User: The target is a JAB domain-containing protein from Anaerovibrio, possibly just one domain of it. How does this starting minibinder sit on it?

Target: MTLFDNYGDIEERPKLKRINTYRLKMVKEATNLYSTNTVRCPADAADIMTKFYEEADREILSVILLNVKNKVIGINEVSVGSLTASVMHPREIFKCAILGNAAAIMLAHNHPSGDTSPSREDIEITKIIKDAGKLMDIPLIDHIIIGDNQYTSLKEHGYI

Starting design: DDADEIWDAIDEILDAMFDLYIESIEIGEDNDDEGRRELRANVRRLLRRADAAIDRAENRRSDDDDDEERDIMLDILRRFKRVLRKLLRQ

Backbone model:
């Protein structure tokens, strides 16, 4: 019964067996409007990501893909929930960055509590992604933490 | 078509390259000389696969839209070669 589907449309919807084909592709999930698409300083990224996270009720780790002119060519949501998982995401982050032909990346995540103090895990994942970025020739420029009407740049505050 | 085959090669090289990157961290932490020699052999194999994919992309006949895709493929593959060479230089 698993491969037969009675939910087809009225005109013509044959029952099909699903076989997955897997291929690395960038799939655009949405297009949204922002006050700027250029990041020249941490505040620019914070403005963009404050809007991006405006309805978030959980921690979301995101990667901002930048071209050589510091324009945002995409925002990829990497994970939802705590960053406490020991699993690094360099494969997923840099697959996205490479296929998007990014020149550089930034990390961002929100703290639903509103406090922007970085956790130990925030600092550790930033170091891991920075090291992977050196190898991949796609530097990690910064990591921005978004809180209630405030942000912390890990680079500005000397954490990286 | 030829484009699909080149993208498939990119996908395969990318995944293998990340596997080798993870191995390189473990090799460095353990001072595993035998693992390092095997890593270098696998990196050289991937360099040859990247070279083959580059050759295929460069010889692709296309209209103007295919030229942009070809340039993106080549940029990615040339980045792979830079990464793989860094892994060799450890």
């Amino acid at each position: 019964m698993t491969l037969f589907d009675n939910y087809g449309d009225i005109e013509e919807r044959p029952k099909l067996k699903r076989i997955n084909t897997y291929r690395l592709k960038m799939v655009k999930e949405a297009t949204n409007l922002y006050s700027t698409n250029t990041v020249r300083c941490p505040a620019d990224a914070a403005d963009i990501m404050t809007k991006f996270y405006e309805e978030a009720d959980r921690e979301i780790l995101s990667v901002i893909l930048l071209n050589v002119k510091n324009k945002v060519i995409g925002i990829n949501e990497v994970s939802v929930g705590s960053l406490t998982a020991s699993v690094m995401h360099p494969r997923e982050i840099f697959k996205c960055a490479i296929l998007g032909n990014a020149a550089a990346i930034m990390l961002a995540h929100n703290h639903p509590s509103g406090d922007t103090s970085p956790s130990r895990e925030d600092i550790e994942i930033t170091k891991i992604i920075k090291d992977a970025g050196k190898l991949m020739d796609i530097p990690l420029i910064d990591h921005i933490i978004i809180g209630d009407n405030q942000y912390t740049s890990l680079k500005e505050h000397g954490y990286i | 078509d030829d484009a699909d085959e080149i993208w498939d090669a990119i996908d395969e090289i990318l995944d293998a390259m990340f596997d080798l990157y993870i191995e390189s961290i473990e090799i460095g932490e353990d001072n595993d000389d035998e693992g390092r020699r095997e890593l270098r052999a696998n990196v050289r194999r991937l360099l040859r696969r990247a070279d083959a994919a580059i050759d295929r992309a460069e010889n692709r006949r296309s209209d103007d839209d295919d030229d942009e895709e070809r340039d993106i493929m080549l940029d990615i593959l040339r980045r792979f070669k830079r990464v793989l060479r860094k892994l060799l230089r450890q």

Model: All structures and binding effects here are computed predictions, not measurements. The binder presents its first and third helices to the target. On the first, F18 lies against target P90, R91, F94 and M136, while D15 and D19 form salt bridges with target R91. On the third, I76 and F80 meet target I98, and V83 and L87 meet target L135.

User: How would F18L, K86L and L87K together change the interaction?

Model: They are predicted to weaken it greatly, leaving no reliable pose. Binder F18 gives up its ring, K86 can no longer hydrogen-bond to the backbone of target K134 and L135, and a charge replaces L87 beside target L135. No single substitution can be blamed, and the starting design remains the incumbent, the best so far.

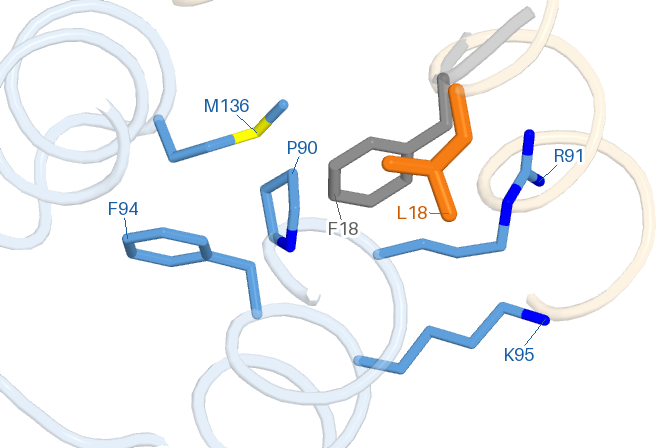
F18L is overlaid on the earlier pose near target P90, R91, F94 and M136, with the old side chain gray, the new one orange and target residues blue. The close-ups each come from a single predicted structure, whose polar contacts are dashed; a bond that most other predictions lack is treated as absent in the text.

User: Does R82Y make a better or a worse binder?

Model: A worse one, by prediction. Binder R82 forms a salt bridge with target D137, whereas tyrosine only rests against it. Losing the charge pairing is the likely cost, so R82 stays.

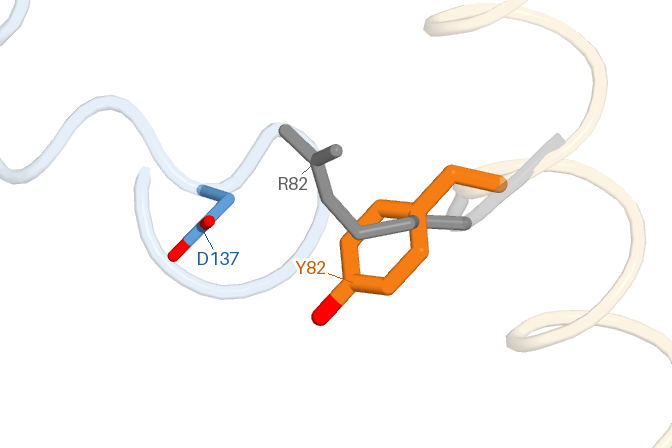
R82Y is shown beside target D137.

User: What happens to binding with L14V and R61Q?

Model: Predicted binding stays about level. Valine keeps the leucine's contact with target K95, and loop position 61 has no lasting target contact either way. The pose shifts: binder R79 gains a hydrogen bond to the backbone of target A102, while binder D11 leaves target L24. Neither substitution is kept.

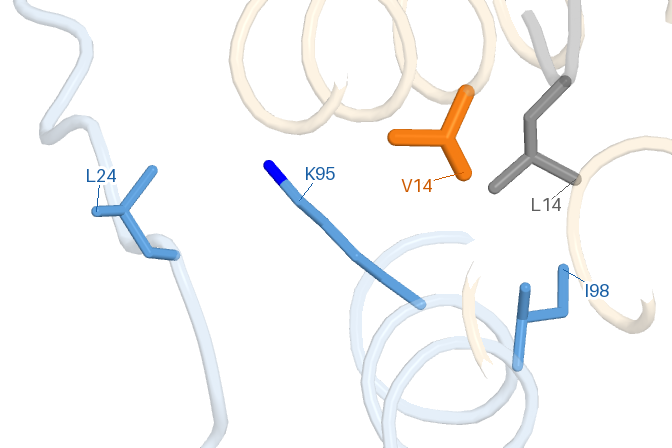
L14V is shown with target L24, K95 and I98.

User: Is combining F18W, R79Y and V83Y harmful or helpful?

Model: Very harmful in the prediction, with no dependable pose. Binder R79 hydrogen-bonds to the backbone of target M136 and D137, which tyrosine may be unable to reproduce. Larger rings at 18 and 83 could also crowd target M136. The effects cannot be separated, and the incumbent stands.

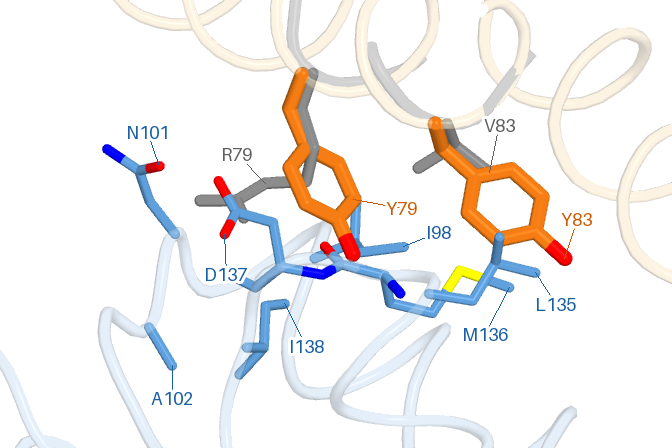
R79Y and V83Y are overlaid on the earlier pose near target L135, M136, D137 and I138.

User: How would L14E with R79L change the interaction?

Model: The pair is expected to weaken it severely, and no clear placement emerges. Glutamate puts a charge where binder L14 lies against target K95, and leucine cannot make the side-chain hydrogen bonds of R79. Either could be responsible, and both are dropped.

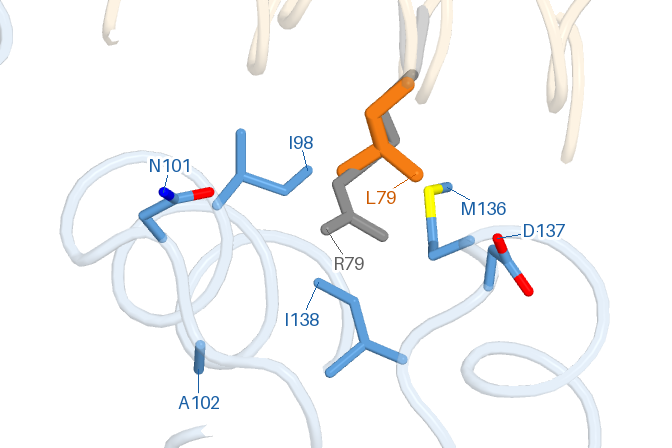
R79L is overlaid on the earlier pose near target M136, D137 and I138.

User: Is the binder better or worse with D65S?

Model: Neither; it is predicted to stay comparable. Position 65, in the third helix, makes no sustained target contact as aspartate or serine. Binder I76 picks up target L99, but without a clear benefit, so the incumbent is unchanged.

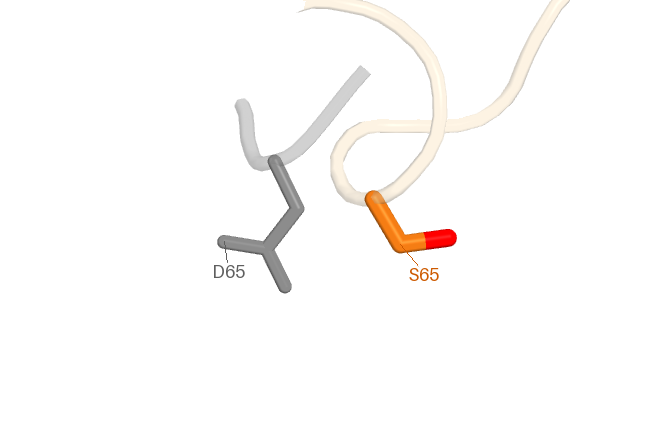
D65S is shown with no target residue close enough to draw.

User: What happens to binding when the binder carries F18D, Y21W and D75H?

Model: Modelled binding deteriorates sharply, with no trustworthy pose. Aspartate brings a charge to the largely nonpolar patch under F18. Tryptophan enlarges binder Y21, which lies on target A132 and L135, while D75 only grazes target N101. Burying the aspartate is a plausible but untested cause. None is kept.

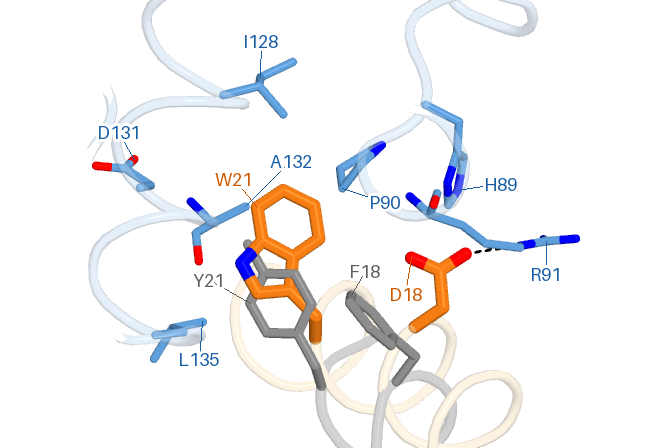
F18D and Y21W are shown with target P90, R91, A132 and L135.

User: Are L14W, I76W and R82H together harmful or helpful?

Model: Strongly harmful, the prediction suggests, and the pose becomes uncertain. The tryptophans may be too bulky where binder L14 meets target K95 and I76 meets target I98. Histidine, shorter and mostly neutral, is also a poor substitute for R82 opposite target D137. The incumbent stays.

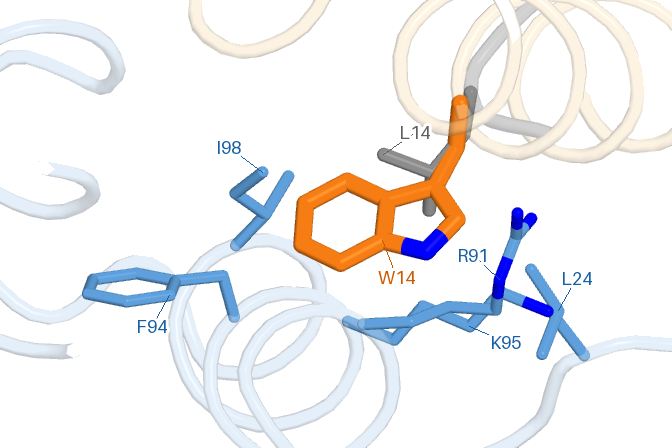
L14W is overlaid on the earlier pose near target F94, K95 and I98.

User: How would A3Y, L14M and F18A change the interaction?

Model: They would weaken it greatly, by prediction, leaving no convincing pose. Binder A3 has no regular target contact, and methionine keeps position 14 nonpolar beside target K95. Alanine removes most of the side chain covering target F94 and M136, making F18A a suspect, though it is not isolated. All are discarded.

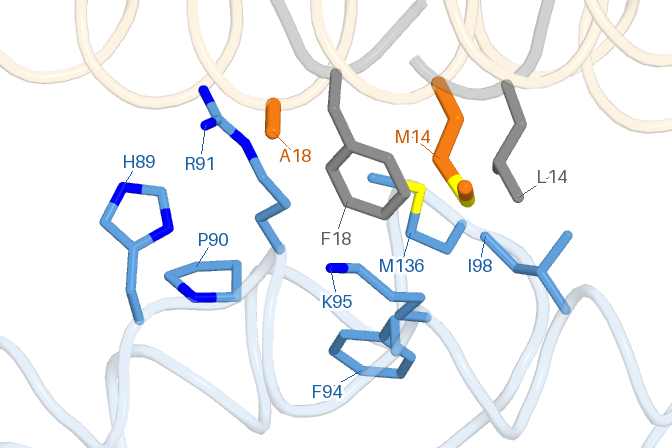
F18A and L14M are shown with target P90, R91, F94, K95 and M136.

User: Does F18S alone make a better or a worse binder?

Model: A far worse one in the model, without a credible pose. This time the loss belongs to one substitution. Serine is presumably too small and polar to cover the patch around target P90, F94 and M136. The starting design is still the incumbent.

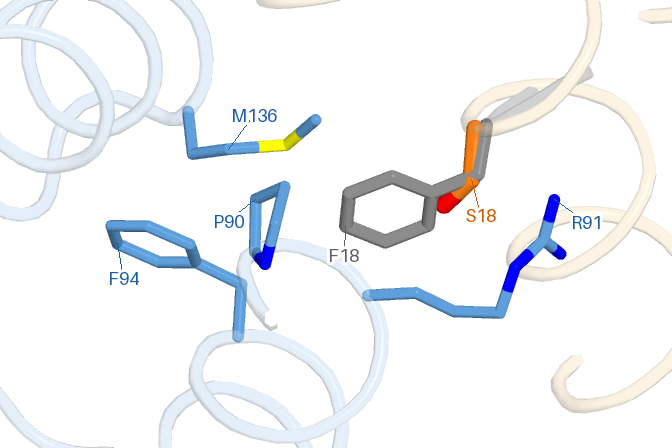
F18S is overlaid on the earlier pose near target P90, R91, F94 and M136.

User: What happens to binding with M17L, E34R and I72T?

Model: Binding is predicted to improve. Binder M17 only brushes target M136, whereas leucine settles against it. Positions 34 and 72 make no consistent target contact before or after. Elsewhere, binder L14 gains target I98 and L99, and D75 hydrogen-bonds to target N101. A closer fit may explain the gain, but no substitution earns sole credit. This variant becomes the incumbent.

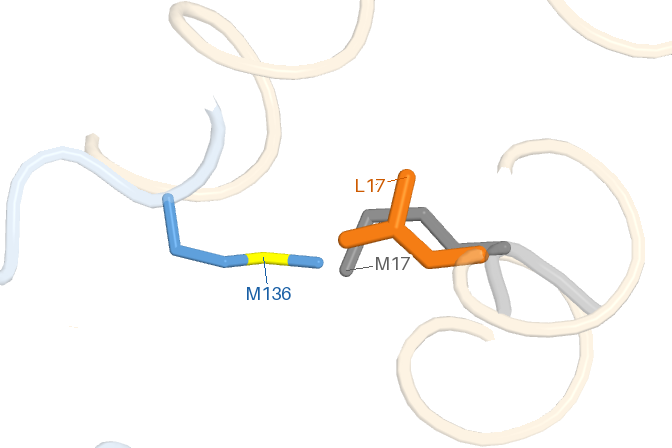
M17L is shown beside target M136.

User: Is F80W harmful or helpful?

Model: Very harmful, according to the prediction, and no reliable pose remains. Binder F80 lies against target I98, where the larger tryptophan probably does not fit. The incumbent holds.

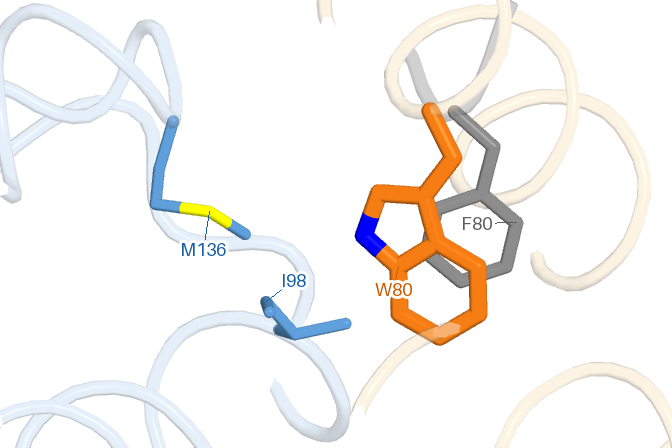
F80W is shown with target I98 and M136.

User: How would F80V change the interaction?

Model: It is predicted to strengthen it. Valine loses the contact with target I98, but binder D11 gains a salt bridge with target K95, and F18 now reaches K95 too. Less bulk at 80 may let the first helix seat better, which also fits the tryptophan result. F80V joins the incumbent.

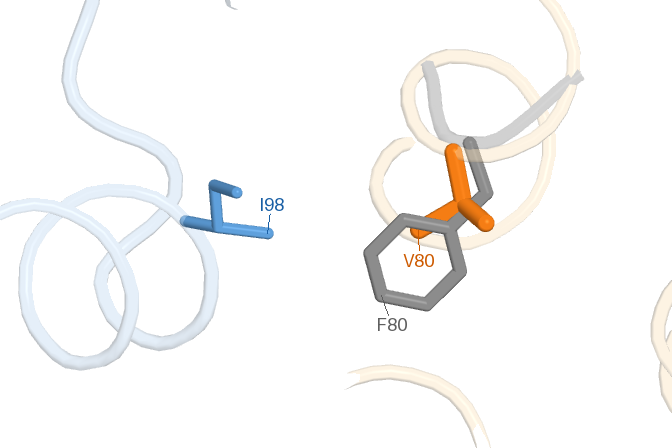
F80V is shown near target I98.

User: Do D8N, K86Y and Q90F make a better or a worse binder?

Model: A worse one, as computed. Tyrosine at 86 still touches target L135, but loses the lysine's hydrogen bonds to the backbone of K134 and L135, and the salt bridge it makes with target D137 in the incumbent. Binder N8 only skims target Y22, R23 and L24, and position 90 stays out of contact. Binder D4 and D11 gain contacts with target R23 and L24, while L14 loses target K95. The lost lysine bonds are a plausible cause, though not isolated. None is kept.

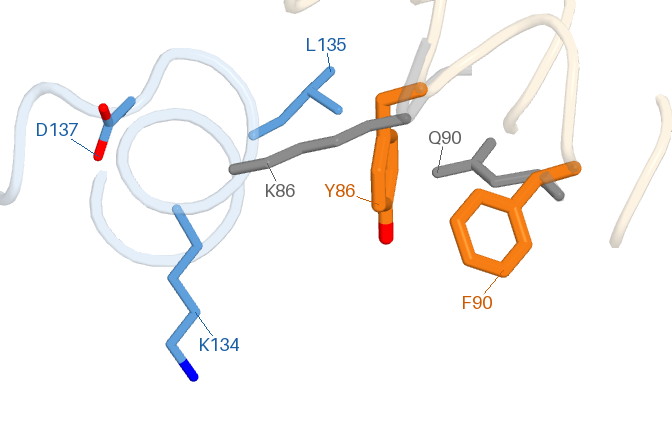
K86Y and Q90F are shown with target K134, L135 and D137.

User: What happens to binding when the binder carries L14V and F18L?

Model: Predicted binding improves, giving a new incumbent. Binder V14 retains target K95, I98 and L99, while L18 keeps R91 and K95 but leaves F94 and M136. Binder T72 and I76 gain target N101, as I76 loses I98 and Y21 loses P90. Smaller nonpolar side chains may let the helices settle differently, though the contacts do not fully explain the gain. Both substitutions appear in earlier rejected variants, so their effect seems to depend on the rest of the sequence.

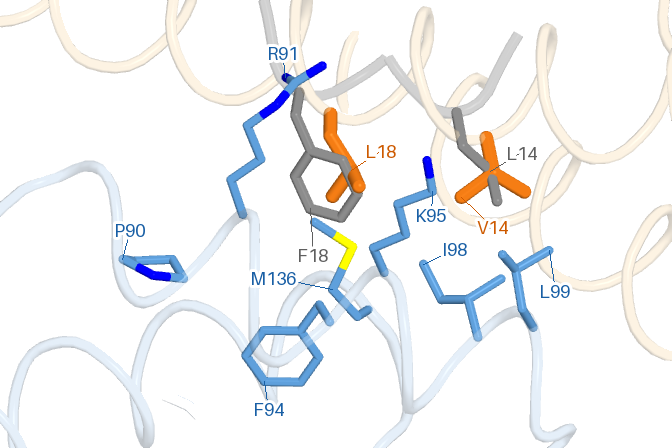
F18L and L14V are shown with target R91, F94, K95, I98, L99 and M136.

User: Which design is best overall?

Model: That last variant, carrying L14V, M17L, F18L, E34R, I72T and F80V. It is predicted to bind far better than the start, with a confidently modelled interface.

Final design: DDADEIWDAIDEIVDALLDLYIESIEIGEDNDDRGRRELRANVRRLLRRADAAIDRAENRRSDDDDDEERDTMLDILRRVKRVLRKLLRQ

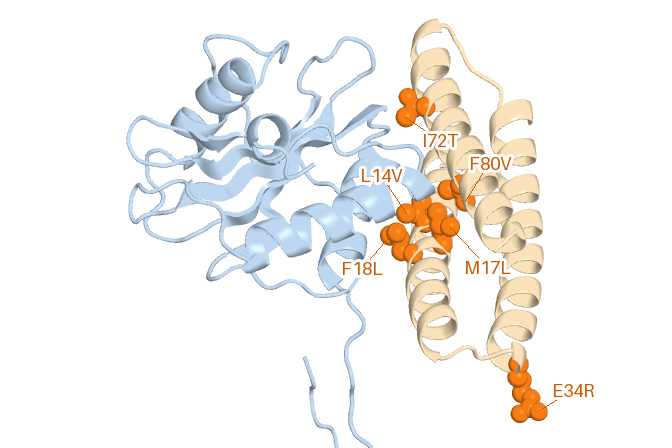
The final complex is shown with the target pale blue, the binder pale orange and side chains that differ from the start as orange spheres.

User: What does this target want from a binder?

Model: The predictions favor moderately sized nonpolar side chains with charged ones around them. On the binder's first helix, V14 covers target K95, I98 and L99, and L18 lies against R91 and K95, while acidic D11, D15 and D19 pair with those two basic residues. Binder Y21 and V83 cover target L135 and M136, and I22 meets V87.

On the third helix, the favored designs keep long, basic side chains at 79, 82 and 86, which bond to target D137 and the nearby backbone. Binder T72, D75 and I76 surround target N101, and position 80 does best with valine among the residues tried.

The clearest things to avoid are serine at 18, tryptophan at 80 and tyrosine at 82, each predicted to hurt on its own. Large rings at other interface positions, acidic residues at 14 or 18, and replacing R79 or K86 also look unfavorable, though that evidence comes only from combined substitutions.